# A nanobody against a putative amino acid metabolism protein from Carnobacteriaceae

Target sequence: MALLQKDHLDGANDWYRMNPSAKKYALRDNGFEETKNGNFQFSRDLEIGKPTSPKLKITISSDLKSLKMSAVTANGLRSVNLYKNDKTAEAREKAEYLLSDFVESNIVEKAND

Starting nanobody (VHH): QVQLVESGGGLVQAGGSLRLSCAASGFTISKAILAWYRQAPGKEREWVAAISSSGSFIKYADSVKGRFTISRDNAKNTVYLQMNSLKPEDTAVYYCYVFRRRDYWGQGTQVTVSA

A model of the two together, with the target as the first chain:
């Protein structure tokens, strides 16, 4: 997965970059798990009450300076555009909550410049 | 920290009603996605109802549609489940659930519906 200086979800207007104050312990407290390569991964189902749902996936580099985010199908094989129509409104709302919480926790910040 | 406390469970005869409450602390529910789940003995926990932060969607499992109503009172920081026309198969422990950074669960309240 290519890690970037900033990224956004397909169809979203908001872009995000790593908050310079981010710490590894904050990532762990916010549901990220460290990989063998020292990167951090987050994966969360975005719809309630379904055995399969879109997932929000975020990968953060080990140096905490780059990231990649995507909404994907349950099997992870295809991107999902959460902003295309109202069929994904629940998933969109949960993804926006997660990103807003990550901003409030000083993990990421908006990068719309 | 986030805490969820359910109440309002009990024993009721089939056809009766109960109102479950879930009091939240450690966060404001006005921006949260809230749900109820239930778990019958020997079964997996199953979703019952969900309500969006904005009220843009309210969803129910097919087994409870038309009988159960989820609602929220943001001033009391509380989510409710009004359960009408109860059936013995509704017998379960009912759990409040909050979606935020991670899953938060209450400790549950028992609902028992006798024939």
């Amino acid at each position: 997965m290519a890690l970037l200086q900033k990224d956004h979800l397909d169809g979203a207007n908001d872009w995000y970059r790593m908050n310079p104050s981010a710490k590894k312990y904050a990532l762990r407290d916010n549901g990220f798990e460290e990989t063998k390569n020292g990167n951090f991964q987050f994966s969360r189902d975005l719809e309630i009450g379904k055995p399969t749902s879109p997932k929000l996936k975020i990968t953060i580099s080990s140096d905490l300076k780059s990231l990649k985010m995507s909404a994907v199908t349950a099997n992870g094989l295809r991107s999902v555009n959460l902003y295309k129509n109202d069929k994904t409104a629940e998933a969109r709302e949960k993804a926006e909550y997660l990103l807003s919480d990550f901003v409030e926790s000083n993990i990421v910040e908006k990068a719309n410049d | 920290q986030v805490q969820l406390v359910e109440s309002g469970g009990g024993l009721v005869q089939a056809g009766g009603s109960l109102r479950l409450s879930c009091a939240a602390s450690g966060f404001t529910i006005s921006k949260a996605i809230l749900a109820w789940y239930r778990q019958a003995p020997g079964k997996e926990r199953e979703w019952v109802a969900a309500i969006s932060s904005s009220g843009s969607f309210i969803k129910y499992a097919d087994s409870v549609k038309g009988r159960f109503t989820i609602s929220r009172d943001n001033a009391k920081n509380t989510v409710y489940l009004q359960m009408n026309s109860l059936k013995p198969e509704d017998t379960a422990v009912y759990y409040c659930y909050v979606f935020r950074r991670r899953d938060y669960w209450g400790q549950g309240t028992q609902v028992t519906v006798s024939a």

The site centres on a target helix carrying E90, E93, K94, Y97 and D101, beside strand residue R44 and a loop containing I48. The binder's CDR1 and CDR2 lie along the helix, while CDR3 reaches R44. Numbering is sequential along each chain, with no antibody scheme applied.

All structures and binding outcomes here are computed, and none has experimental backing. Each design applies its swaps to the template, meaning the best binder so far, and is compared with it.

## The helix face and CDR3

When you put S53F into the binder, predicted affinity holds. The CDR2 serine only grazes target E93, whereas phenylalanine packs against it, and binder F99 picks up target Y97. The added contact brings no clear benefit, so the template is unchanged.

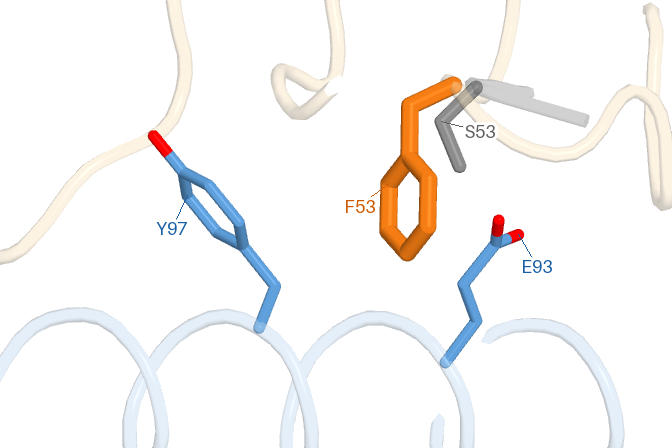
S53F near target E93 and Y97, with the old side chain gray, the new one orange and target residues blue. These views use one predicted model apiece and draw its polar contacts as dashes; the discussion ignores those that don't recur across predictions.

Checked in silico, Y97R+F99I looks like an upgrade and becomes the template. In CDR3, arginine gives up most of the tyrosine's packing on target I48. Isoleucine keeps target R44, trades L98 for I48, and hydrogen-bonds to K94 through its backbone. Binder K31 gains a hydrogen bond to target S100 and a salt bridge to D101. The pair may reseat the binder, though neither swap can be credited alone.

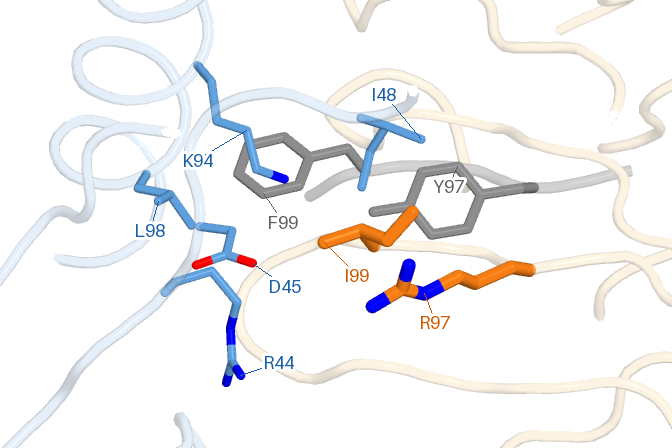
Y97R+F99I with target R44, I48, K94 and L98.

R100Y yields a binder predicted to grip less firmly than the template. The CDR3 arginine's salt bridge to target D101 becomes a hydrogen bond and packing, and binder K31 loses target S100. A neutral ring seems a poor substitute in this setting.

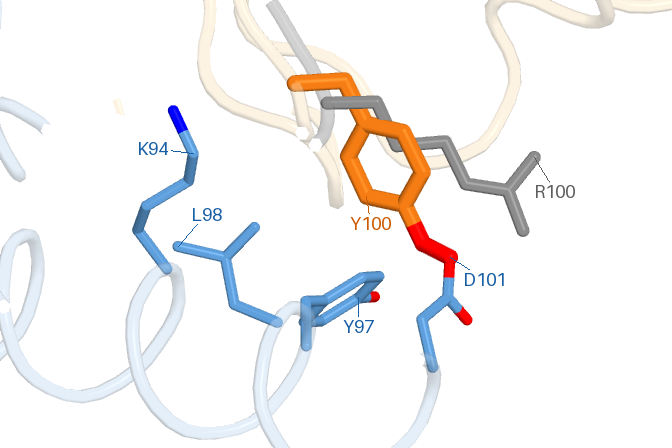
R100Y with target K94, Y97, L98 and D101.

With R97Q in the binder, predicted affinity falls sharply. Arginine only brushes target I48, and glutamine makes no steady contact, which explains little. However, binder K31 loses its contacts with target Y97, S100 and D101, suggesting that the arginine supports the pose indirectly.

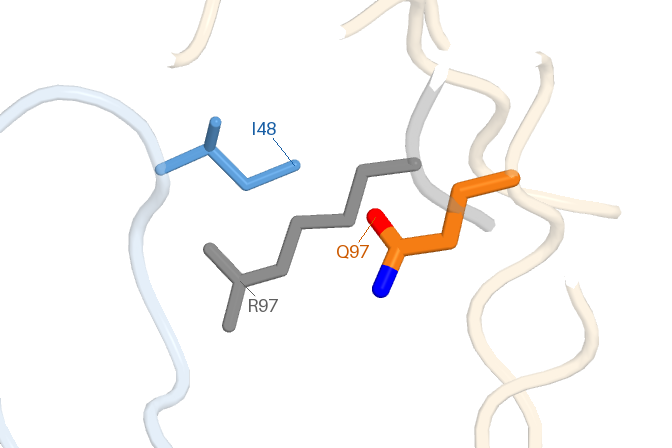
R97Q beside target I48.

S54D+I99T looks like a major downgrade in silico. Binder S54 hydrogen-bonds to target E93 and packs on Y97; aspartate instead puts a negative charge beside that glutamate. The smaller, polar threonine loses target I48 and the backbone bond to K94, and binder K31 loses its salt bridges. Both repulsion and poorer packing could contribute.

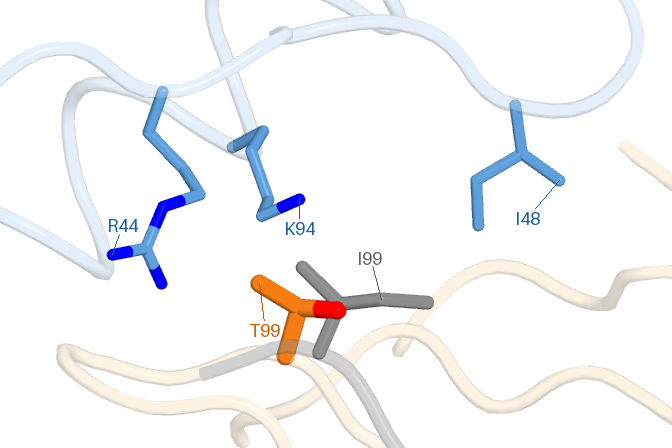
I99T with target R44, I48 and K94.

## CDR2 and the acidic end of the helix

S56Y+F57N gives a much weaker predicted grip. Binder S56 has only a glancing contact with target E93, and tyrosine finds no steady partner. Binder F57 spans target A89, E90 and E93, while asparagine reaches only E90. Binder S52 and S53 also lose their bonds to target E93. Losing the broad aromatic surface may matter, but the swaps are not separated.

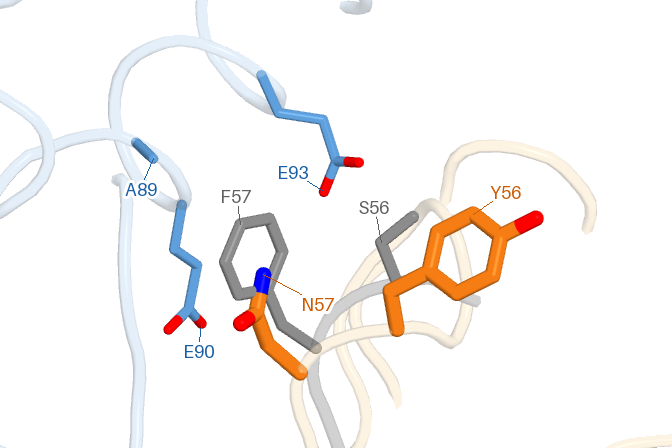
S56Y+F57N with target A89, E90 and E93.

When you put K59H into the binder, predicted affinity rises, and this design becomes the template. Lysine forms a salt bridge with target E90 and bonds to the I48 backbone, but sits near the like charge of target K50. Histidine hydrogen-bonds to E90 and packs against it, while binder K31 gains a backbone bond to target K94. A shorter, largely neutral side chain plausibly keeps the useful partner while easing repulsion.

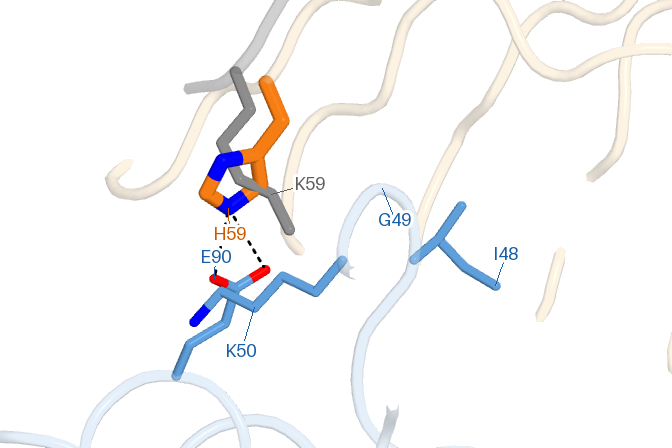
K59H with target I48, K50 and E90.

Checked computationally, A32Q+S53Q is a large step down. In CDR1, alanine skims target K94, and glutamine does little more, also grazing D101. Q53 packs on target E93, K94 and Y97 but loses the backbone bond to E93. Binder K31 loses its bonds to target K94, S100 and D101, so the added bulk may displace CDR1.

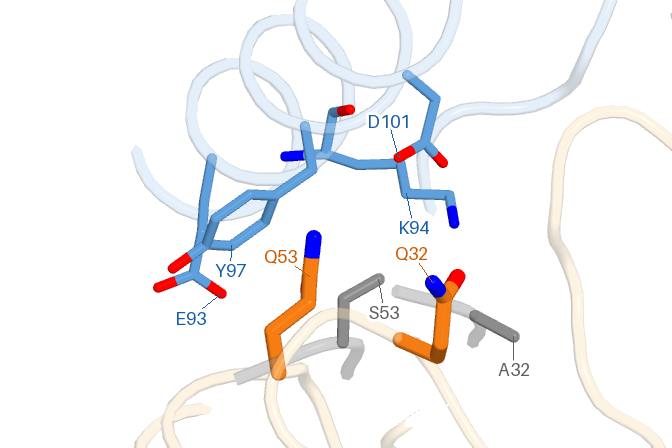
A32Q+S53Q with target E93, K94, Y97 and D101.

## Around target D101 and R44

S53A+R100Y yields a binder modelled to hold less firmly. Alanine keeps the packing on target Y97 but loses the backbone bond to E93. Tyrosine again replaces the salt bridge to target D101 with a hydrogen bond, this time adding a backbone bond to R44. This agrees with R100Y alone and leaves the alanine's effect unclear.

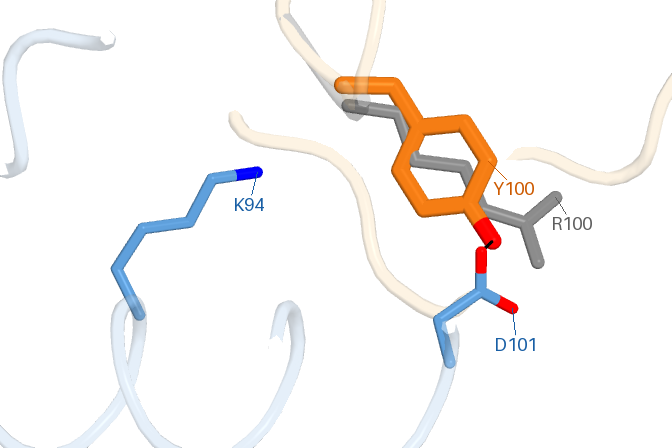
R100Y with target K94 and D101.

Put R100I+R101G into the binder and predicted affinity rises, giving a new template. Both arginines lose salt bridges to target D101. Isoleucine lies lightly against target R44, K94 and L98. Glycine sheds the contacts with target N30, F102 and S105, keeping only the backbone bond to R44. Lost contacts do not explain a gain; perhaps CDR3 settles better with less crowding and less positive charge near target R44.

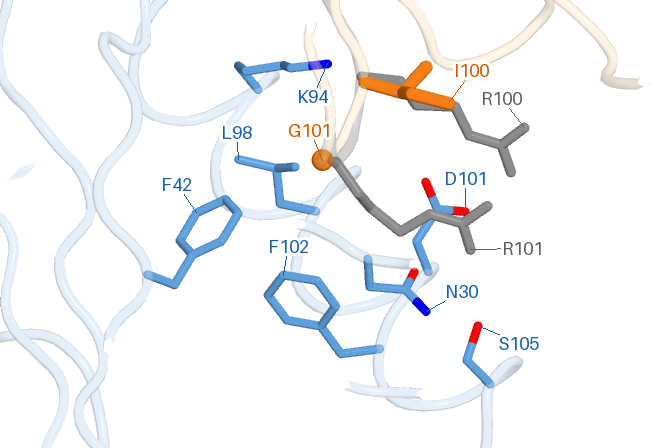
R100I+R101G with target N30, K94, L98, D101, F102 and S105.

In silico, H59K+I100Y looks like a severe downgrade. It removes the histidine that engages target E90 and places a large ring near R44, K94 and L98. No reliable pose emerges, so new contacts cannot be read, although each incoming residue has fared less well in an earlier comparison.

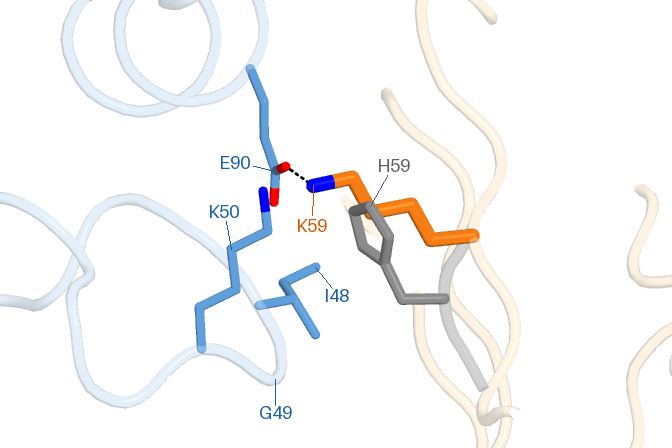
H59K with target I48, K50 and E90.

## Between the helix and the target loop

S52Q+I100L produces a firmer predicted grip and becomes the template. Binder S52 hydrogen-bonds to target E93. The longer glutamine instead bonds to E90 and the L46 backbone and packs on E90 and K94, linking helix and loop. Leucine exchanges light contacts for a backbone bond to target R44, and binder S53 switches its bond from target E93 to K94. The glutamine bridge is an appealing explanation, but leucine may share the credit.

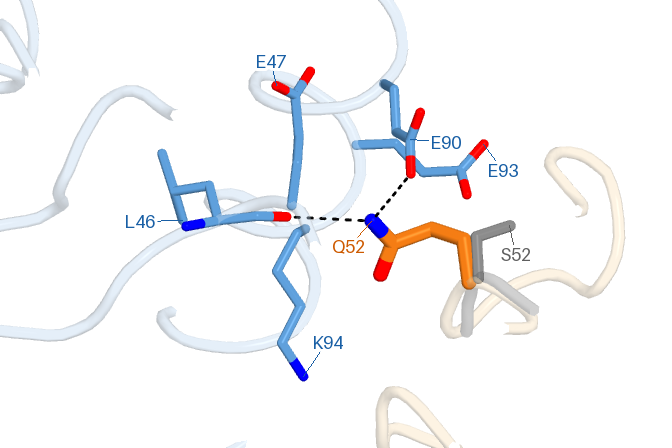
S52Q with target L46, E90, E93 and K94.

With Q52S+L100R, predicted affinity falls. Serine returns to target E93, giving up the bridge, and arginine trades the R44 backbone bond for a salt bridge to target D101. Binder S54 and H59 also lose packing. The restored charge pair apparently cannot offset these losses.

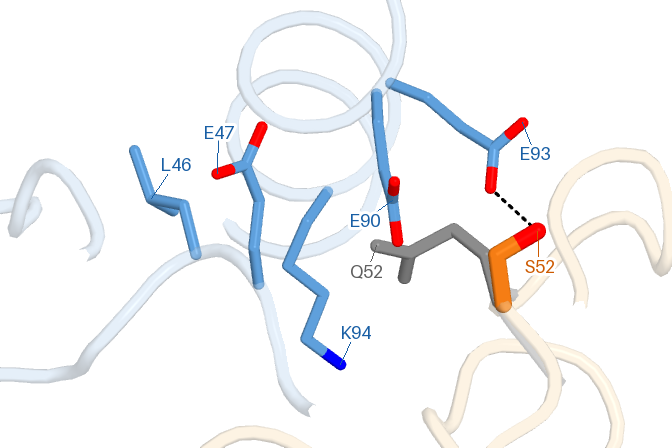
Q52S with target L46, E90, E93 and K94.

Checked in silico, S53R is a steep downgrade. The serine it replaces bonds to target K94 and packs on Y97, and the variant has no dependable pose. Since phenylalanine was tolerated on the starting binder, size alone is an incomplete explanation; positive charge beside target K94 may be the trouble.

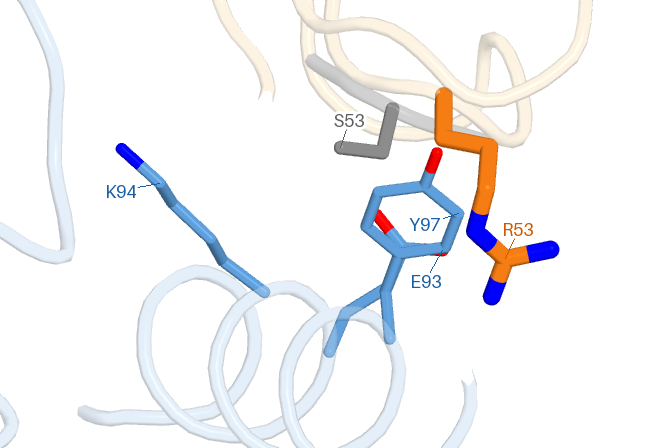
S53R with target E93, K94 and Y97.

S53N+I99L leaves the predicted grip far weaker. Asparagine keeps target Y97 but loses the bond to K94. Leucine reproduces the isoleucine's contacts with target R44, I48 and K94. Meanwhile, binder Q52 shifts its bond to the backbone of target E90 and loses K94, and binder S54 loses target Y97. This suggests a disturbed CDR2, though either swap could cause it.

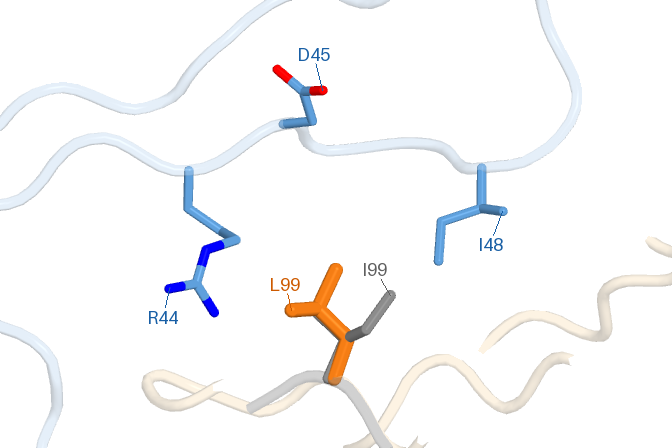
I99L with target R44, D45 and I48.

## CDR3 and CDR2 beside target R44 and I48

When you put D103N into the binder, predicted affinity drops steeply and the pose becomes uncertain. The CDR3 aspartate makes only slight contact with target R44, too little to explain this. Its charge may balance target R44 and nearby binder R97, or help shape the loop.

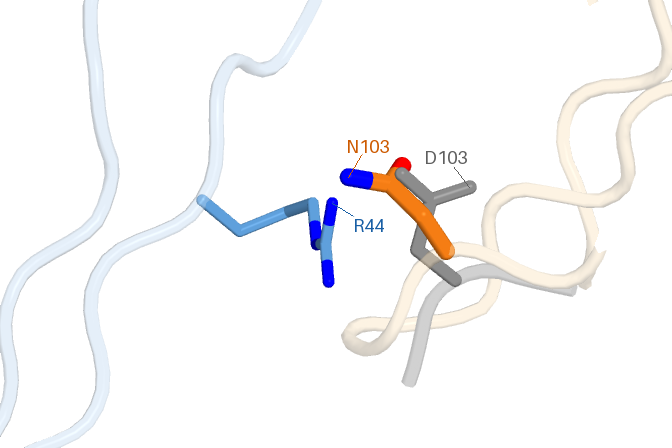
D103N beside target R44, with the variant laid onto the earlier design's pose.

A50L+G101A also looks like a major downgrade in silico, with no trustworthy pose. In the template, binder A50 packs on target I48 and binder G101 bonds to target R44 through its backbone. Both swaps add bulk, which could crowd I48 or restrict a backbone shape that needs glycine.

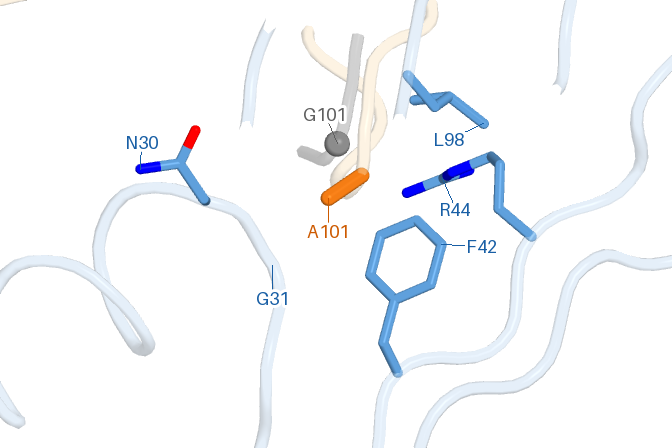
G101A near target N30, F42, R44 and L98, with the variant laid onto the earlier design's pose.

## The whole interface

The best design carries S52Q+K59H+Y97R+F99I+R100L+R101G. It is predicted to bind far better than the starting nanobody, with a confidently modelled interface.

Its sequence: QVQLVESGGGLVQAGGSLRLSCAASGFTISKAILAWYRQAPGKEREWVAAIQSSGSFIHYADSVKGRFTISRDNAKNTVYLQMNSLKPEDTAVYYCRVILGRDYWGQGTQVTVSA

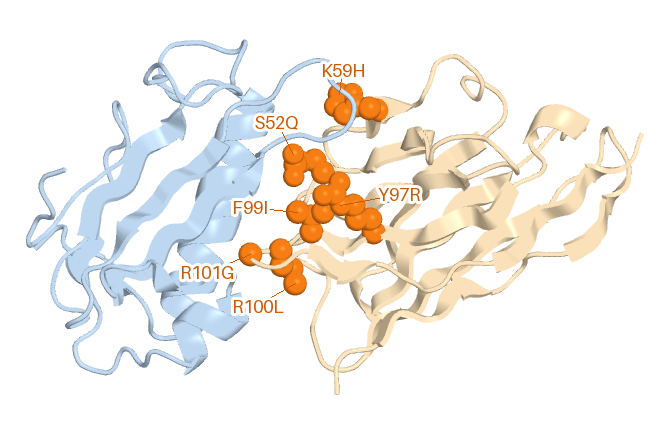
The final complex, with the target pale blue, the binder pale orange and side chains that differ from the start as orange spheres.

## What this target wants

Along the helix, the predictions favor a close polar fit. Binder K31 pairs with target D101 and E104, and its contacts erode in several weaker designs. Glutamine at binder 52 links target E90 to the L46 backbone, histidine at 59 engages E90 without lysine's charge near K50, and serines at 53 and 54 bond to target K94 and E93.

Target I48 is the hydrophobic anchor, met by binder I33, W47, A50 and I99, while binder F57 covers target A89 and E90. At target R44, the predictions favor backbone bonds from leucine at binder 100 and glycine at 101 over a pair of arginines aimed at D101. They also favor keeping binder R97 and D103, despite their sparse contacts.

The clearest swaps to avoid, each predicted to hurt on its own, are S53R, R97Q, R100Y and D103N. Evidence from paired swaps also cautions against an acid at binder 54, losing the ring at 57, replacing I99, or enlarging 32, 50 or 101.